User: The target is large ribosomal subunit protein uL30, from the TACK group.

Target sequence: MPLFAVVRIKGTVNVRHDMRITMDLLNVRRKFWASVVPGTDSYMGMLEKVKDFVTYGEIDRETLKLLILKRGVTKNGERITEEVIRRNTNYGGIDEFVDALISEKVKLSDFNWIKPYFRLTPPKGGFKKSTKRPFSDGGELGYRGSSINELLRRMI

Starting binder: MKEYTEEELLEAADDYMEVIYDYLEDGDYKELFRDFGEEFVLKFLQAFADFLGIDPNDYELIAKKLAELSDEEYEEFQEAFAEVVKEKLQ

Backbone model:
Amino acid sequence: MPLFAVVRIKGTVNVRHDMRITMDLLNVRRKFWASVVPGTDSYMGMLEKVKDFVTYGEIDRETLKLLILKRGVTKNGERITEEVIRRNTNYGGIDEFVDALISEKVKLSDFNWIKPYFRLTPPKGGFKKSTKRPFSDGGELGYRGSSINELLRRMI
Amino acid sequence: MKEYTEEELLEAADDYMEVIYDYLEDGDYKELFRDFGEEFVLKFLQAFADFLGIDPNDYELIAKKLAELSDEEYEEFQEAFAEVVKEKLQ
Repeated sequence: MPLFAVVRIKGTVNVRHDMRITMDLLNVRRKFWASVVPGTDSYMGMLEKVKDFVTYGEIDRETLKLLILKRGVTKNGERITEEVIRRNTNYGGIDEFVDALISEKVKLSDFNWIKPYFRLTPPKGGFKKSTKRPFSDGGELGYRGSSINELLRRMI
Repeated sequence: MKEYTEEELLEAADDYMEVIYDYLEDGDYKELFRDFGEEFVLKFLQAFADFLGIDPNDYELIAKKLAELSDEEYEEFQEAFAEVVKEKLQ
């Protein structure tokens, strides 16, 4: 089962209550927040519901590692490092932590010391296509498959 | 240097302004400087402070004034800020 990265592209203005609830459940409450979720039927249903507000796709191991090290933050505001991981888990560092997440032995939400979301900046080089159209139709929204990794690296 | 259309620069400026506001509203000042870089954040703060004649070091006031901008004020500042954003998008 692949892991999906979800990135909120649309802001909070005039968002319906049911959409807001779903995006809160996905941990993308604000513009350019990102989260990592398993590809379960439940999560895929949520992503389909909010596809006009987010973009998502299968995150690869190296992008997930970069995301955690560059944007990962503890609930106390501390940046996630090798030492932080060793201190809060039985893992030897970032590689073991990422391997456990990729294998879906654990989820980020299982840990009470880490924020379940990542704050990203607008992408370097800007959005190349319309943020009002789906990726499949020449835009930036919705499912983008492995292309999520290139976008994430420009936002990290 | 990359060339950006005016529309692209204005859209980018809007995105940066919205995200910067979110950090300021949350009081996440250290994170703001860390994530966007000291030079860029200082340029934003100074440009906005100059636009309204307020103290660039008063982050709470800046956040409040950002939220209170009329549509006309927002567009005017967005145009001025777009030049700063152009440098960031290199």

Model: All structures and binding effects here are model predictions, and experiments might show something different.

User: What's the verdict on E25H? The binder's E25, in helix 1, forms a salt bridge with target R30.

Model: Neutral: predicted binding is about the same, so the start remains the working design. H25 only grazes R30, while binder Y4 gains a hydrogen bond to target G125's backbone, which may offset the lost bridge.

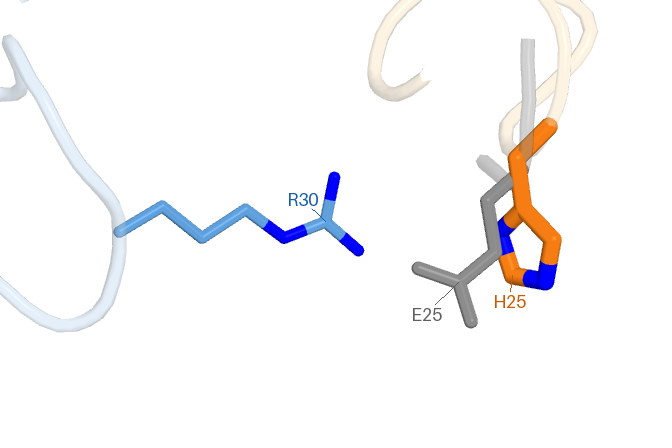
E25H beside target R30, with the old side chain gray, the new one orange and target residues blue. The close-ups each come from a single predicted structure, whose polar contacts are dashed; only those that persist from model to model count as bonds in the text.

User: How does D15H, D22Y, L89F compare with the working design? In helix 1, D15 bridges to target K31 and rests on F32 and P122, while D22 pairs with R30. L89, in helix 5, brushes the target's P123 loop.

Model: It falls far short in predicted binding, with no reliable placement on the target. Removing two acids that face basic residues is a plausible cause.

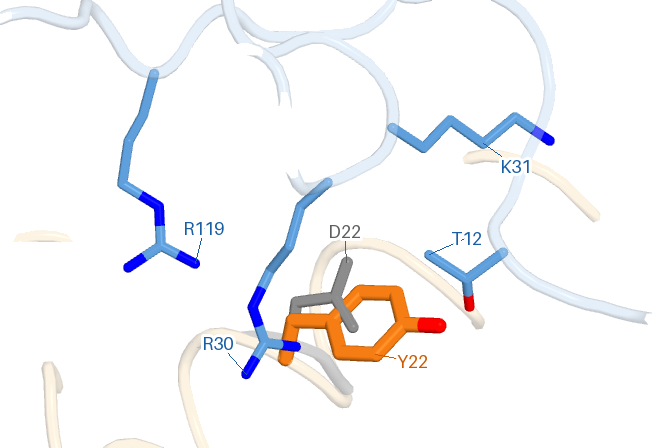
D22Y overlaid on the earlier pose, near target R30, K31 and R119.

User: Would D15G with E18Q bind more strongly or more weakly? Both helix 1 acids form salt bridges with target K31.

Model: Much more weakly, the prediction suggests. G15 hardly reaches target F32 and P122, Q18 hardly reaches K31, and binder D26 loses its bridge to R30. Binder D14 picks up K31, but apparently cannot replace the original pair and D15's packing.

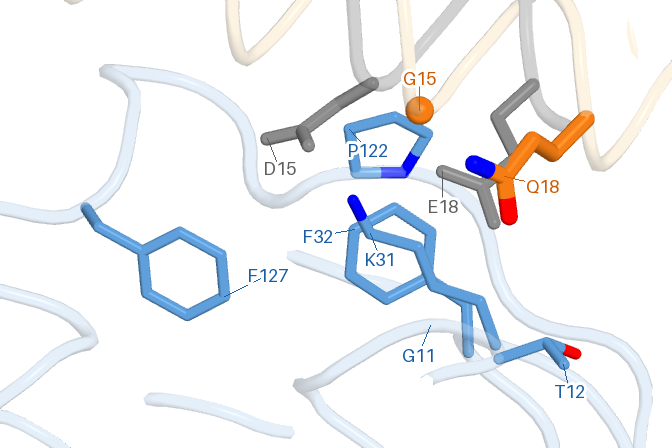
D15G and E18Q near target K31, F32 and P122.

User: True or false: D15L, D26G, D35E strengthens binding. D15 pairs with target K31, D26 in helix 1 with R30 and R119, and D35 in helix 2 with R71.

Model: False; predicted binding is far weaker, and the pose is uncertain. Leucine and glycine cannot form salt bridges, and glycine may loosen the helix, though no single mutation can be blamed.

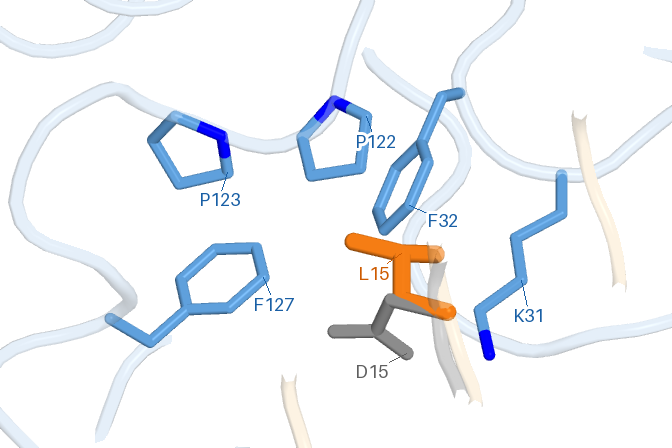
D15L overlaid on the earlier pose, near target K31, F32 and P122.

User: What's the verdict on D22Y with E25Y? Both original acids pair with target R30.

Model: Unfavourable, with weaker predicted binding. Y22 still lies against R30, but Y25 makes only glancing contact. Aromatic packing seems a poor substitute for the two salt bridges.

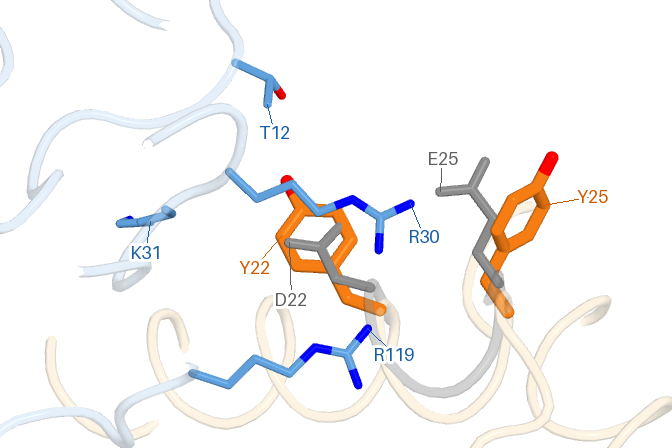
D22Y and E25Y near target R30, K31 and R119.

User: How does D22S, E31Q, F51K compare? D22 packs against and bridges to target R30. E31 in helix 2 and F51 in helix 3 have no lasting target contact.

Model: It outperforms the start in predicted binding and becomes the working design. S22 still packs against R30 and hydrogen-bonds to target R119, which a small hydroxyl side chain may suit. Q31 brushes target R71, V73 and R119, K51 makes no steady contact, and binder Y4 hydrogen-bonds to G125's backbone. The three mutations share the credit.

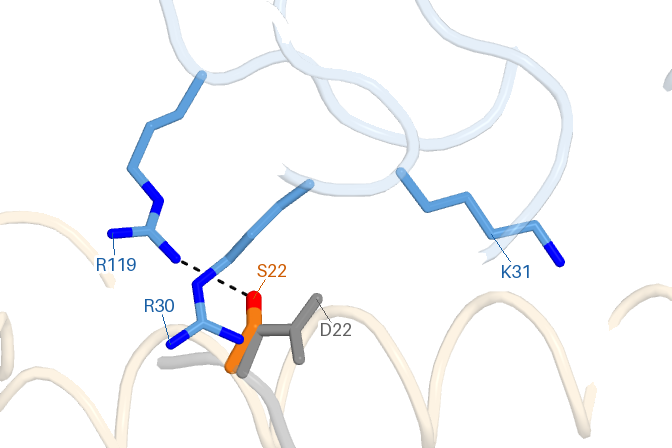
D22S near target R30, K31 and R119.

User: Would Q31K make a stronger or weaker candidate? Binder Q31 lightly touches target R71, V73 and R119.

Model: Far weaker, by prediction, and no dependable pose emerges. The lysine probably meets repulsion from the neighbouring target arginines.

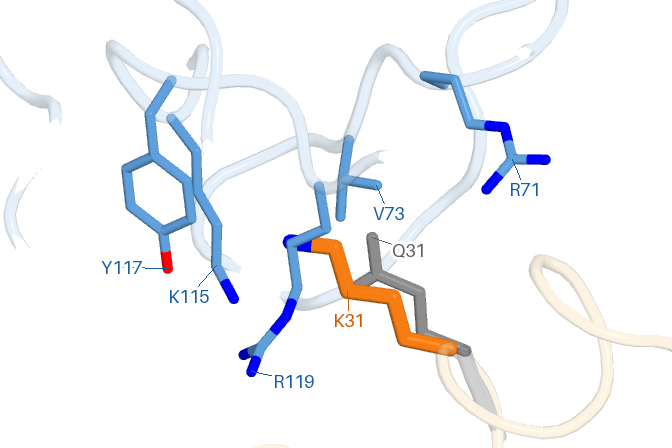
Q31K overlaid on the earlier pose, near target R71, K115 and R119.

User: True or false: K88Y strengthens binding. K88, in helix 5, skims target K124 and G125.

Model: True, predicted binding improves, and Y88 is carried forward. The contacts don't explain it: Y88 has no steady partner, and binder D35 and F36 lose some packing. Removing a positive charge near target K124 may help.

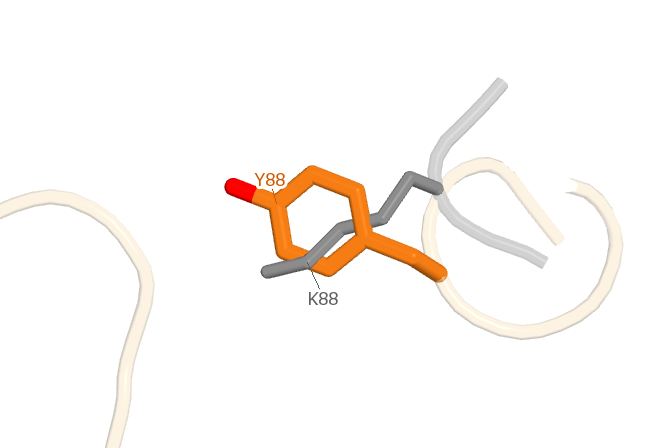
K88Y, with the old binder laid onto the new pose and no target residue close enough to draw.

User: What's the verdict on Q31E with D35E? Q31 grazes target V73, K115 and R119, and D35 bridges to R71.

Model: Strongly unfavourable for predicted binding. Yet E31 gains a salt bridge to target K115, and E35 bridges to both R71 and R79. Binder R34 stops packing on R79, but the contacts hardly explain so large a drop.

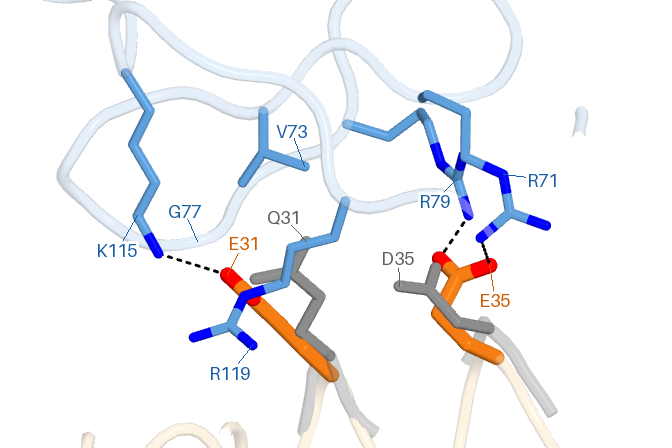
Q31E and D35E near target R71, R79 and K115.

User: How does E25D with E60K compare? E25 pairs with target R30, while E60, in helix 4, has no steady target contact.

Model: It is predicted to bind better and becomes the working design. D25 keeps the salt bridge and also packs against R30, so the shorter acid may fit more snugly. K60 stays off the interface, though it could contribute indirectly.

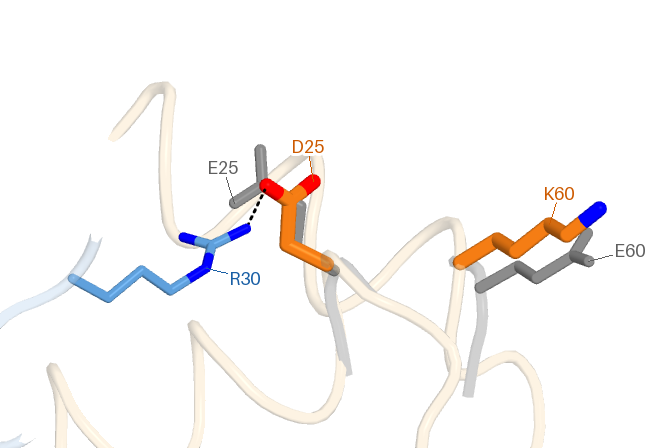
E25D and E60K, with target R30.

User: Would D25E, K51F, L52A be stronger or weaker? D25 lies against and bridges to target R30. K51 and L52, in helix 3, have no stable target contacts.

Model: Weaker, according to the model. E25 retains the bridge but loses the packing, consistent with aspartate fitting better. F51 and A52 stay off the interface, but could affect the binder's fold.

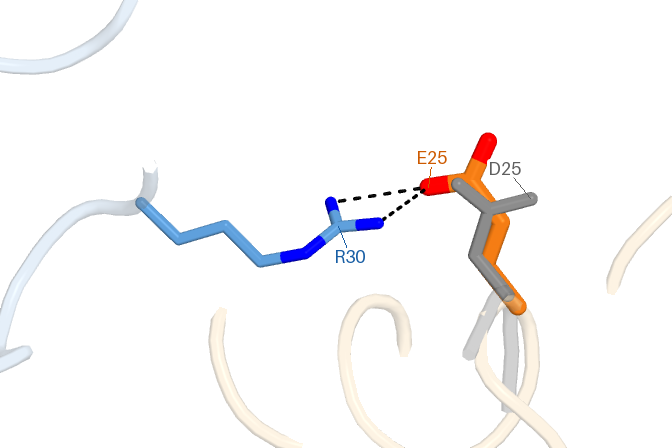
D25E beside target R30.

User: True or false: K30H with D35E strengthens binding. Binder K30, in helix 2, has no steady target contact, and D35 pairs with target R71.

Model: False; predicted binding gets much weaker. H30 finds no partner and E35 keeps the R71 bridge, but binder E18 loses its bridge to target K31, and Y4 its packing on G125. Every variant containing D35E has fared badly, so the longer acid may nudge the binder out of position, though it never appears alone.

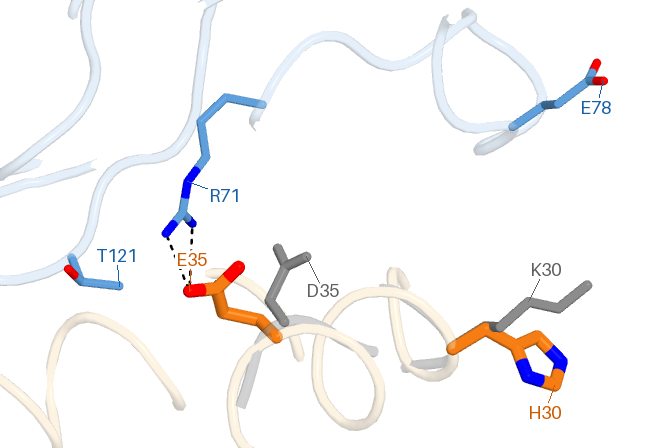
D35E and K30H, with target R71, E78 and T121.

User: What's the verdict on Y16F, E18R, D25T? In helix 1, Y16 rests on target P122, E18 pairs with K31, and D25 with R30.

Model: Very unfavourable for predicted binding, with no trustworthy pose. Two salt-bridging acids disappear, and R18 would put a positive charge beside target K31. That could mask any effect of Y16F.

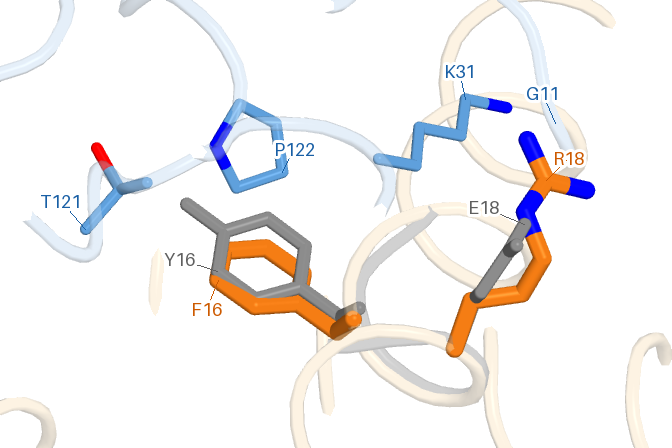
E18R and Y16F overlaid on the earlier pose, near target K31 and P122.

User: How does Y4T with Y16M compare? Y4, in the binder's opening loop, packs on target G125 and hydrogen-bonds to its backbone. Y16 sits against P122.

Model: It falls well short in predicted affinity. M16 still packs on P122, but T4 loses touch with the target, the pose shifts, and binder D25 stops packing on R30. Threonine is probably too short to anchor this end, although methionine may also contribute.

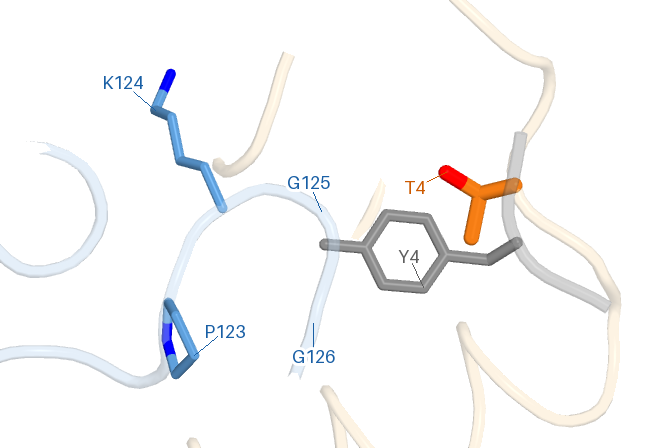
Y4T near target P123, K124, G125 and G126.

User: Would Y16W, Y23D, D35N be stronger or weaker? Y16 packs on target P122, Y23 in helix 1 on R119, and D35 pairs with R71.

Model: Much weaker in the prediction, which cannot settle on a pose. Tryptophan may crowd P122, aspartate offers R119 no ring to lie against, and asparagine lacks the charge for R71. Any of these could matter.

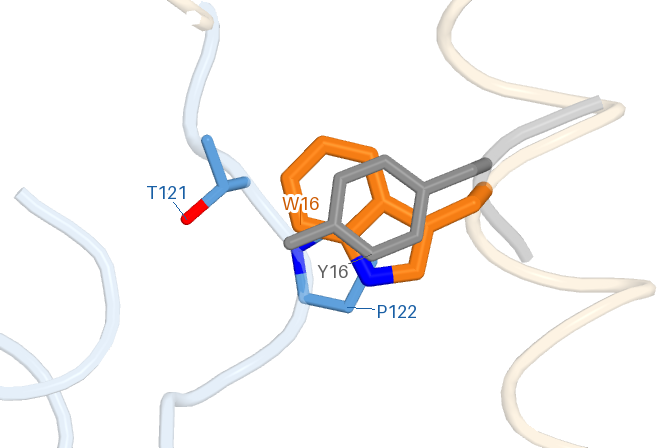
Y16W near target T121 and P122.

User: True or false: Y16H with D28V strengthens binding. Y16 contacts target P122, and D28, in the loop after helix 1, bridges to K115 and R119.

Model: False; computed binding is far weaker, and the placement is unreliable. Valine cannot keep those bridges, and histidine offers proline a smaller, more polar ring. Either could be responsible.

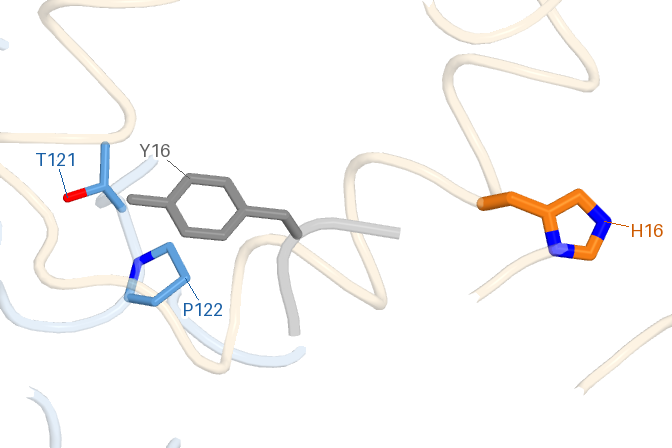
Y16H overlaid on the earlier pose, near target T121 and P122.

User: What's the verdict on Y4F, E18S, S22L? Y4 hydrogen-bonds to target G125's backbone, E18 pairs with K31, and S22 touches R30 and hydrogen-bonds to R119.

Model: Strongly unfavourable for predicted binding, with no convincing pose. Each mutation removes a polar group that held the target, and the losses may add up.

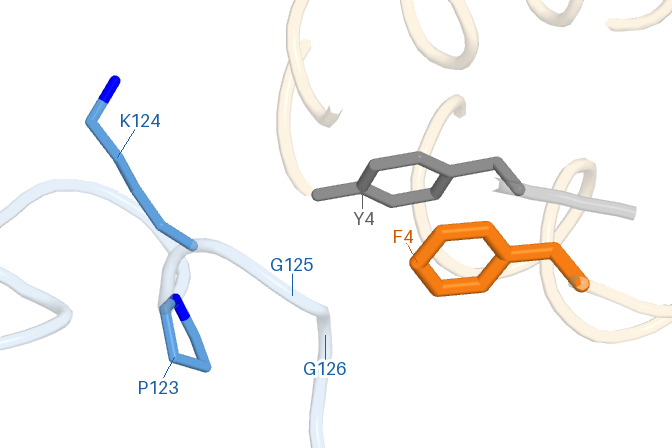
Y4F near target P123, K124, G125 and G126.

User: Which design is best overall, and what does this target want?

Model: The best carries D22S, E25D, E31Q, F51K, E60K and K88Y. It is predicted to bind far better than the start, with a confidently modelled interface.

Final binder: MKEYTEEELLEAADDYMEVIYSYLDDGDYKQLFRDFGEEFVLKFLQAFADKLGIDPNDYKLIAKKLAELSDEEYEEFQEAFAEVVKEYLQ

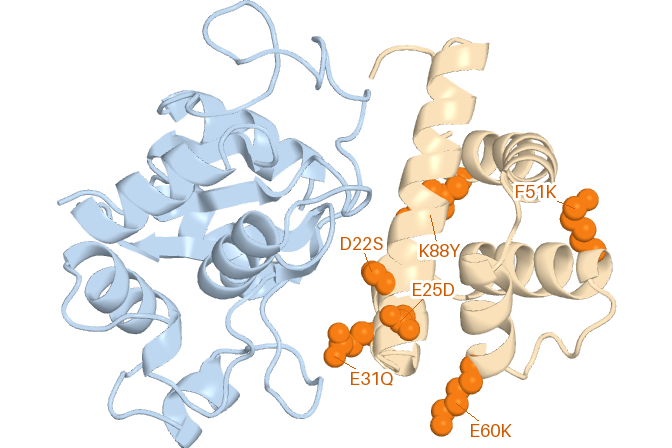
The final complex, with the target pale blue, the binder pale orange and side chains that differ from the start as orange spheres.

The predictions favor acids placed precisely against this basic surface. Binder D15 and E18 hold target K31, D25 holds R30, D26 reaches R29, R30 and R119, D28 pairs with K115 and R119, and D35 with R71. Aspartate looks preferable to glutamate at 25 and 35, while small, polar S22 hydrogen-bonds to R119.

They also favor keeping the packing: binder V19 on target F32 and P122, Y16 on P122, Y23 on R119, F36 on T121, and Y4 on G125, with its hydrogen bond. Away from the main contacts, tyrosine is preferred to lysine at 88.

The predictions argue against lysine at binder position 31, bulky residues at 22, and stripping the acids that face target K31, while extra salt bridges alone guarantee nothing. Only E25H, Q31K and K88Y are tested singly, so the other preferences are inferred from combined mutations and modelled contacts.